Mutating a minibinder against a DUF4625 protein

The target is a DUF4625 domain-containing protein from a Chitinophagaceae bacterium.

Target sequence: MRRYLLIATALILVVACGKDKLATKPSIKLKSTSGSFIPSGGGFSAELEFADKEGDISNTLFIQKIRTNKKVVPTIRDTFSLEVAEFNRTSRGNIRINLSYQNHLVSAINPPNLGGNPPVYEDDSLIIRFVLRDLGGNVSDTVSTSAIVVSRN

Starting binder: GKIYLRLGDLNELYDIDIIYDDDNRRFYYVDDDGNIREMDEELKELVRRILRINIEIFGDEELEEILELMQ

All structures and binding effects described here are predictions; nothing has been measured.

Trial 1 makes L10F, I53E and E65K in the starting binder. Only I53, in the first helix, touches the target, at F62. The predicted effect is a probable improvement, and this becomes the current lead. F10 lies against target F80, S81 and L82, with a backbone hydrogen bond to S81. E53 keeps its contact and adds a salt bridge to target R133, while K65 makes no lasting contact. Either addition could help, but neither is tested alone.

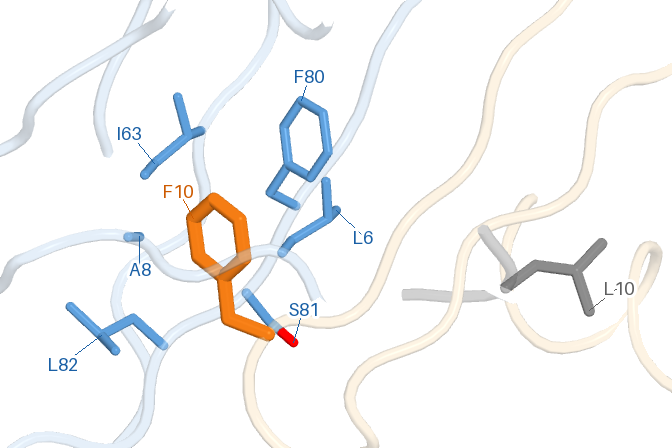
L10F near target F80, S81 and L82, with the old side chain gray, the new one orange and the target blue, and the old binder overlaid on the new pose. These views use one predicted model apiece and draw its polar contacts as dashes; the description keeps to bonds found in a majority of the models.

Trial 2 combines L5F, F10G and E62I. Binder L5, in the first strand, touches target R77, F10 covers F80 to L82, and E62, in the second helix, touches T75 and R77. The mutations are predicted to make the binder hold the target less well, and are dropped. F5 only grazes the target, G10 keeps just its backbone bond, and I62 reaches only R77. Less buried surface is a plausible cause.

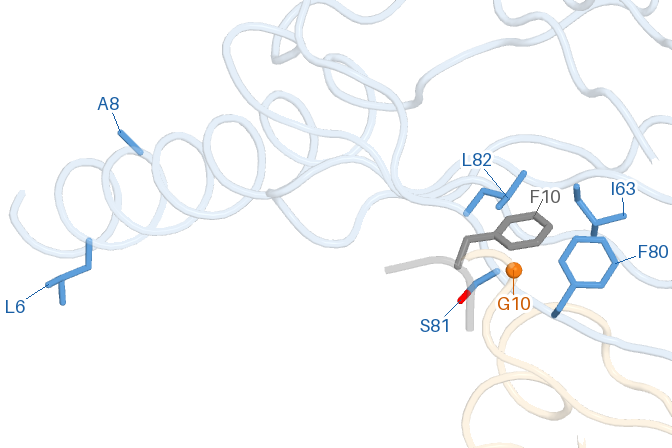
F10G near target F80, S81 and L82.

Trial 3 introduces R6A, F10A and D60E. Besides F10's contacts, binder R6 pairs its backbone with target R77 and T79 and touches D78, while D60 bonds to Q64 and R77. With these mutations, the binder is expected to bind far more loosely, so the current lead stays. No reliable complex emerges. Three contact sites change together, so blame cannot be assigned.

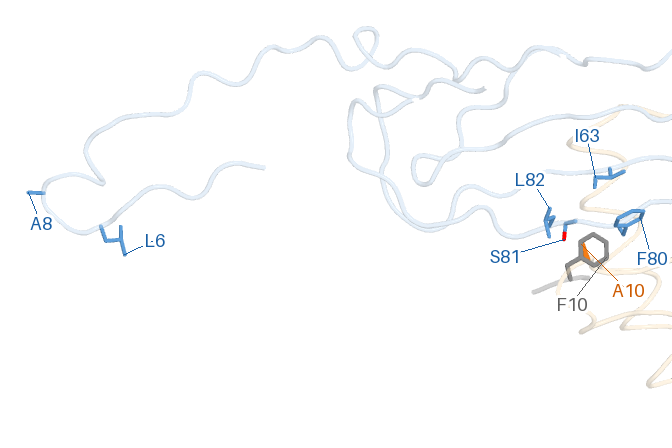
F10A near target F80, S81 and L82.

Trial 4 makes D60G alone, replacing the loop aspartate that hydrogen-bonds to target Q64 and forms a salt bridge with R77. Modelled binding drops sharply, and D60 is kept. Glycine makes no lasting contact, and binder R6 loses both backbone bonds to the target strand. The carboxylate probably anchors the binder, though glycine may also loosen the loop.

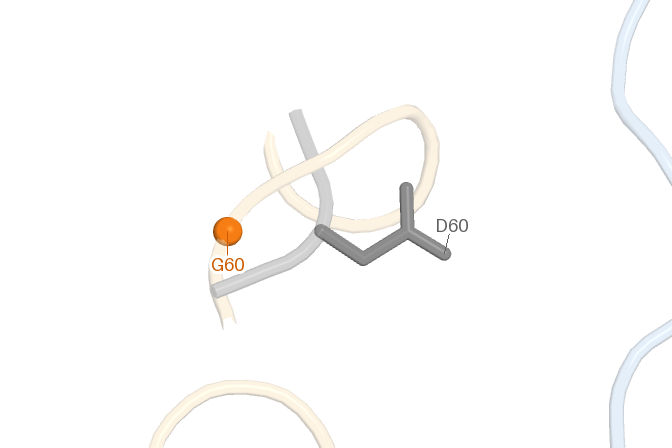
D60G, with the old binder overlaid on the new pose.

Trial 5 combines D9Q, N11I and D31S. In the binder's loop, D9 hydrogen-bonds to target S81 and N11 to the backbone of E83; D31 has no stable contact. The prediction is a step back from the current lead, which stands. Q9 merely brushes target L82 and E83, and neither I11 nor S31 engages. The two lost hydrogen bonds may explain this.

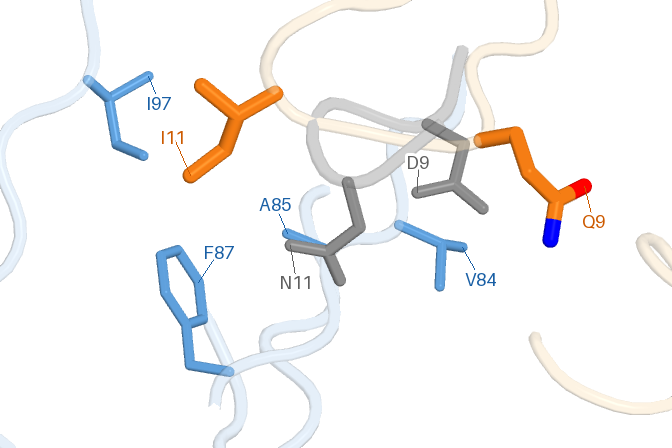
N11I and D9Q near target V84, A85 and F87, with the old binder overlaid on the new pose.

Trial 6 makes D32E, E53P and F58Y. Binder D32 touches target R2, E53 meets F62 and R133, and F58 sits among F62, I63, Q64, R129 and V131. The computed effect is a probable severe impairment, and all three are discarded. The complex cannot be placed with confidence. Proline may disrupt the first helix, or tyrosine's hydroxyl may fit poorly; the trial cannot separate these.

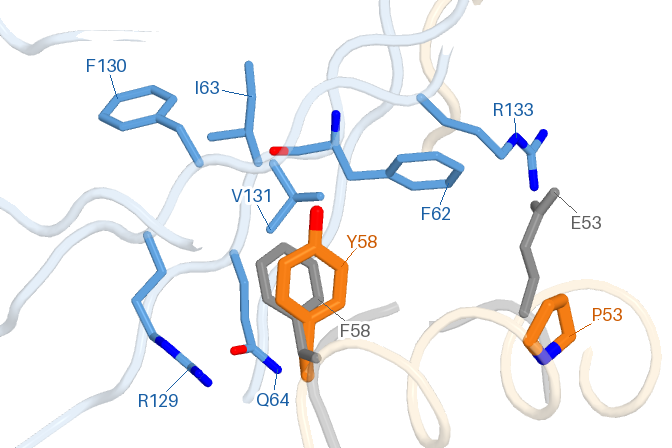
F58Y and E53P overlaid on the earlier pose, near target F62, R129, V131 and R133.

Trial 7 makes E62L. The binder's glutamate rests against target T75 and R77, having lost its salt bridge to R77 in trial 1. The mutation is predicted to make the design bind much better, and it becomes the current lead. L62 lies against target I76 and R77. As the pose adjusts, binder G8 gains a hydrogen bond to T79, and F10 trades L82 and its S81 backbone bond for target F62 and T79. Leucine probably suits the nonpolar surface of I76 and the arginine's stem better than an unpaired charge does.

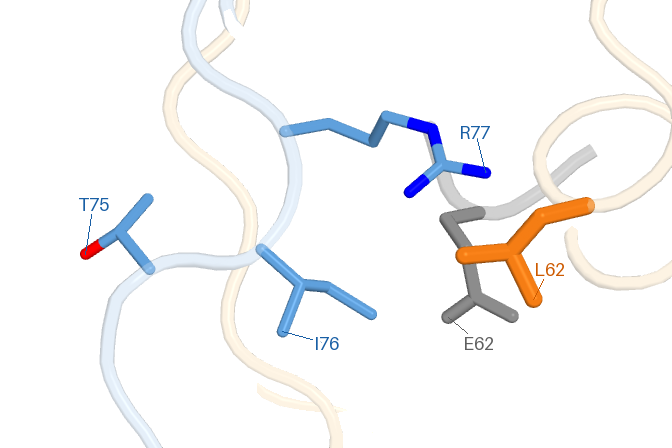
E62L near target T75, I76 and R77.

Trial 8 makes F58L at the end of the binder's first helix, where the ring touches target F62, I63, Q64, T79 and V131. With leucine there, the binder is expected to bind far more weakly, so F58 stays. L58 keeps Q64, T79 and V131 but no longer reaches target F62 or I63. The site seems to need the breadth of an aromatic ring.

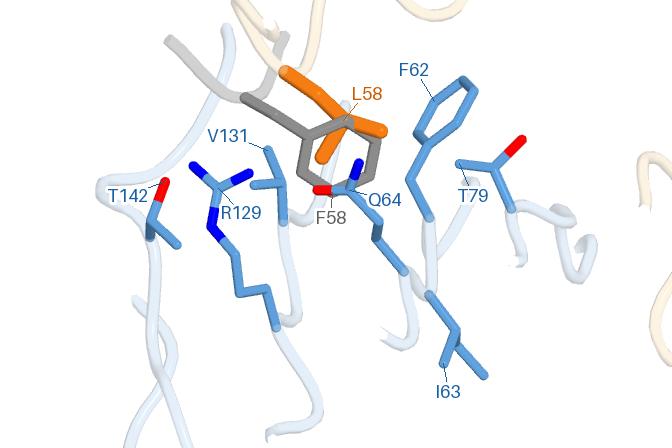
F58L near target F62, I63, Q64, T79 and V131.

Trial 9 makes I3L in the binder's first strand, where isoleucine touches target I76. Predicted binding falls steeply, and I3 is kept. L3 has no stable contact, and binder F58 loses target T79. The two residues are isomers, so shape probably matters: isoleucine branches at its beta carbon, which favors strands and may point it toward I76.

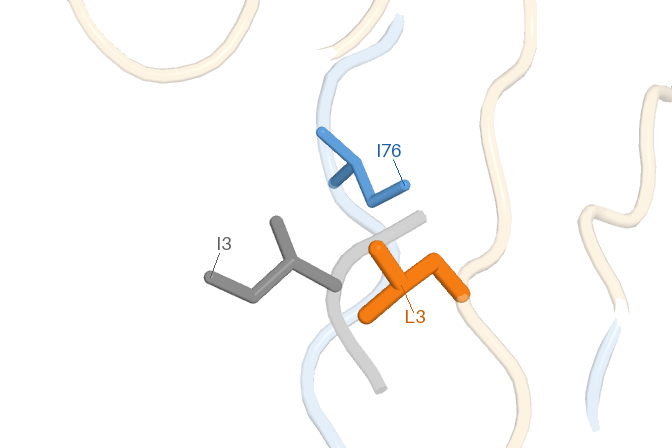
I3L near target I76.

Trial 10 combines I3V, R6E and F58E, changing the binder's contacts with target I76, D78 and the patch around F62. The prediction is a large regression from the current lead, which is retained. No dependable pose is found. E6 could repel target D78 and E58 would put charge on a largely nonpolar patch, but neither effect is isolated.

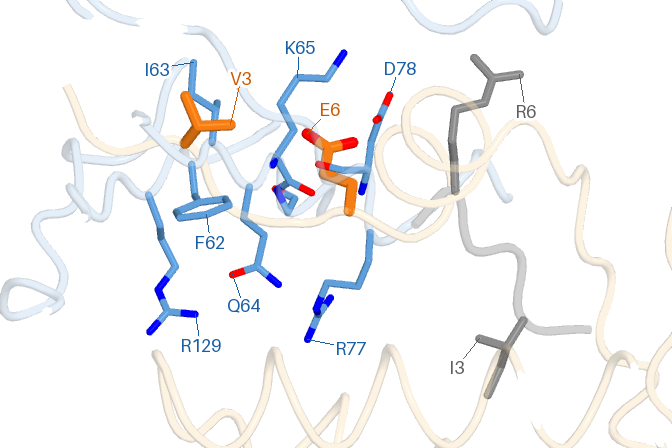
R6E and I3V overlaid on the earlier pose, near target I66, R77 and D78.

Trial 11 makes L5F, F10G and N54Y. Binder L5 touches target R77, F10 spans F62 and T79 to S81, and N54 hydrogen-bonds to T79. A large impairment is probable by computation, so none is kept. F5 still meets R77, G10 has only a backbone bond to S81, and Y54 takes over much of F10's surface. However, binder I3 and Y4 lose target I76 and T75, so the new ring may come at the cost of strand pairing.

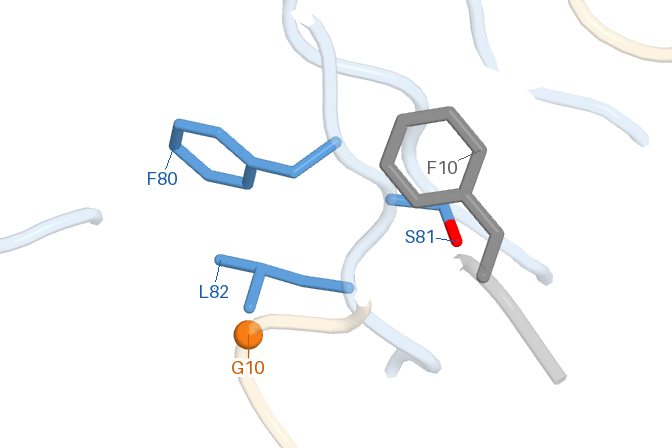
F10G near target F80, S81 and L82, with the old binder overlaid on the new pose.

Trial 12 makes L62V, changing the binder leucine that touches target I76 and R77. This is predicted to make the design bind much worse, and leucine stays. V62 reaches only R77, and binder F10 and F58 both lose T79. Valine is probably too short for I76, and it is also less favorable in a helix.

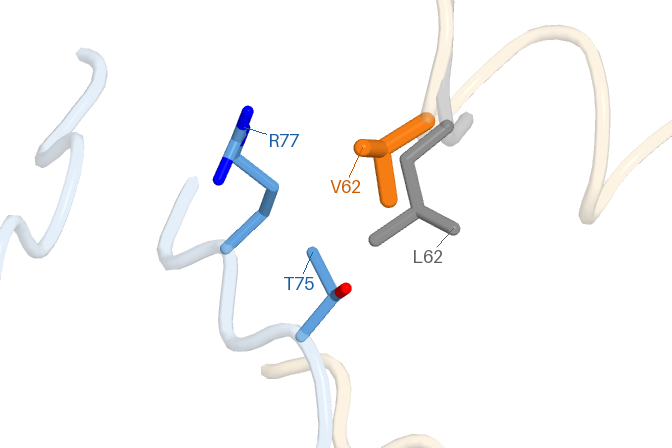
L62V near target T75 and R77, with the old binder overlaid on the new pose.

Trial 13 introduces F10Y, D60S and L63F. Binder F10 covers target F62 and T79 to S81, D60 holds Q64 and R77, and L63 only skims those two. This variant is expected to bind far more loosely and is set aside. It docks differently, with Y10 against target E83, I97 and L99, F63 against F80, and S60 unengaged. Losing the aspartate anchor could contribute, as in trial 4.

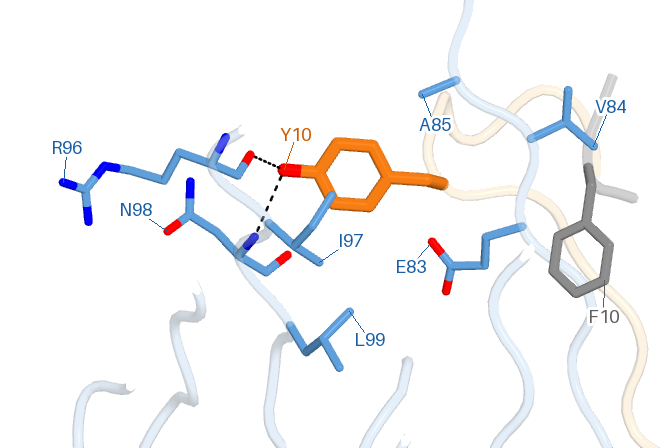
F10Y near target E83, I97 and L99, with the old binder overlaid on the new pose.

Trial 14 makes L5Y, replacing the binder's strand leucine that rests on target R77. Modelled binding drops heavily, and L5 is kept. Y5 touches I76 instead, binder G8 loses its hydrogen bonds to T79, and R6 leaves D78. The larger ring may push the paired strands out of alignment.

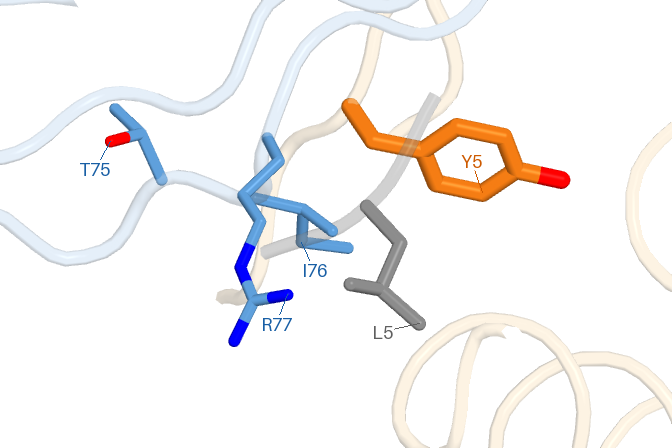
L5Y near target T75, I76 and R77.

Trial 15 makes R6I. The binder's arginine lies against target D78, with its backbone bonded to R77 and T79. The prediction falls far below the current lead, which stands. I6 touches only T79, and both backbone bonds are gone. Isoleucine can form such bonds too, so the long, positive side chain beside D78 may be what steadies the pairing.

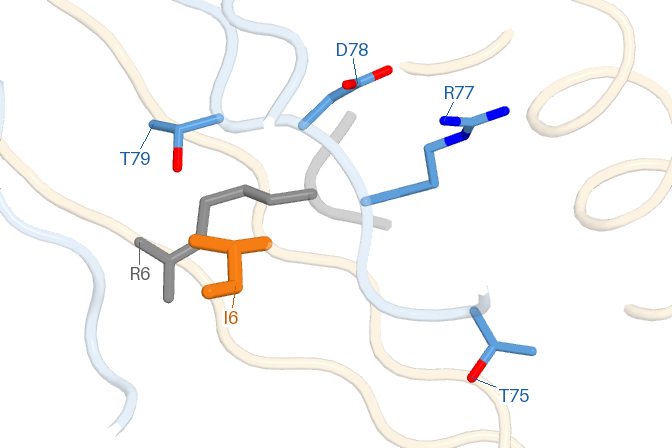
R6I near target R77, D78 and T79.

Trial 16 combines L5F, F10G and D40S. Binder L5 touches target R77, F10 covers F62 and T79 to S81, and D40 has no lasting contact. The predicted effect is a probable large impairment, and the set is dropped. F5 stays on R77, G10 keeps only a backbone bond to S81, and S40 remains unengaged. Losing the F10 ring is a plausible cause, but F10G always comes with L5F.

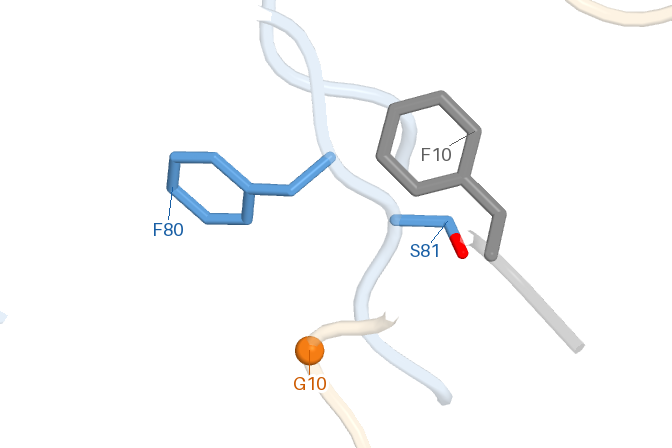
F10G near target F80 and S81, with the old binder overlaid on the new pose.

Trial 17 makes L62I at the binder's helical contact with target I76 and R77. The mutation is computed to make the design bind much worse, so L62 remains. Like valine, isoleucine touches only R77, and binder I3 loses I76 as well. Being nonpolar is apparently not enough; leucine's branch, farther from the backbone, probably supplies the reach.

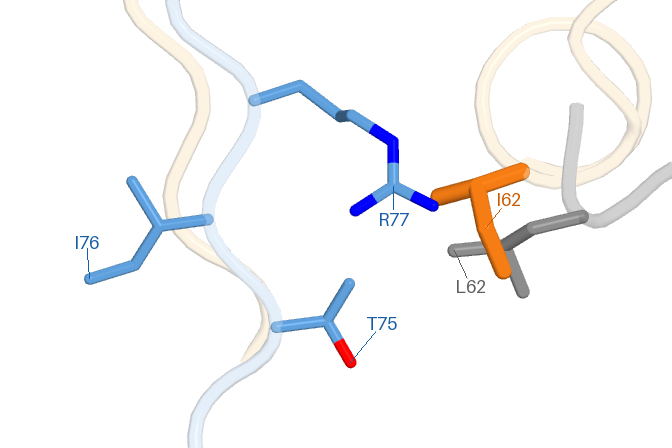
L62I near target T75, I76 and R77.

Trial 18 makes R6K, F10M and F58A. Binder R6 pairs with the target strand, while both phenylalanines lie against target F62 and T79. With these mutations, the binder is predicted to bind far more weakly, and the current lead stands. No trustworthy complex forms. Removing both rings may be responsible, so lysine cannot be judged separately.

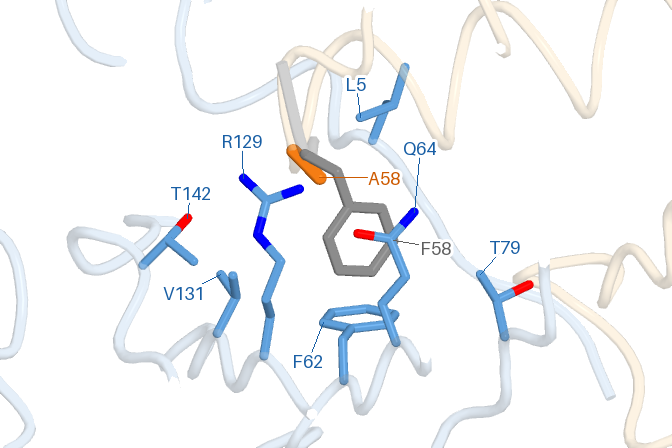
F58A near target F62, Q64, T79 and V131.

The best design is that of trial 7, carrying L10F, I53E, E65K and E62L. Its interface is modelled with confidence, and it is predicted to bind far better than the starting binder.

Final binder: GKIYLRLGDFNELYDIDIIYDDDNRRFYYVDDDGNIREMDEELKELVRRILRENIEIFGDELLEKILELMQ

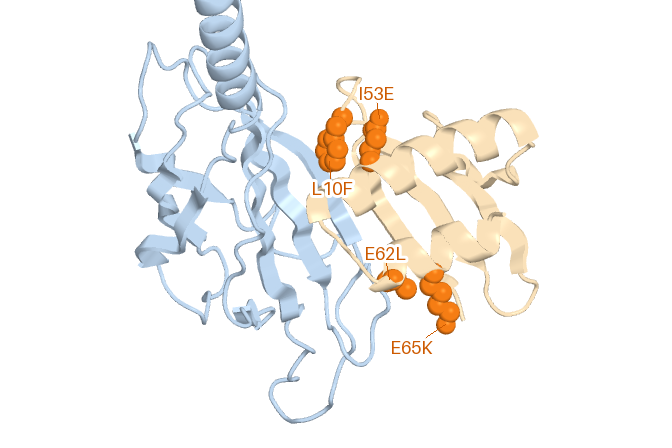
The final complex, with the target pale blue, the binder pale orange and side chains that differ from the start as orange spheres.

The predictions favor a binder strand that pairs with target I76 to T79 through the backbones of Y4, R6 and G8. Along it they prefer isoleucine at 3 against target I76, leucine at 5 against R77, and arginine at 6 beside D78.

They also favor phenylalanine at binder 58, covering target F62, Q64 and V131 with I57 alongside. F10 and N54 add contacts around target T79, though neither is tested alone. Target R77 is best met by both an aspartate at binder 60, which also bonds to Q64, and a leucine at binder 62, which also reaches I76. Binder E53 and K65 make no stable contact in the final complex, so their value is uncertain.

The predictions argue against shrinking binder F58, removing the D60 side chain, placing glutamate or a beta-branched residue at 62, and using leucine at 3, tyrosine at 5 or isoleucine at 6. Even exchanging leucine and isoleucine can be costly, so side-chain shape appears to matter here as much as chemical class.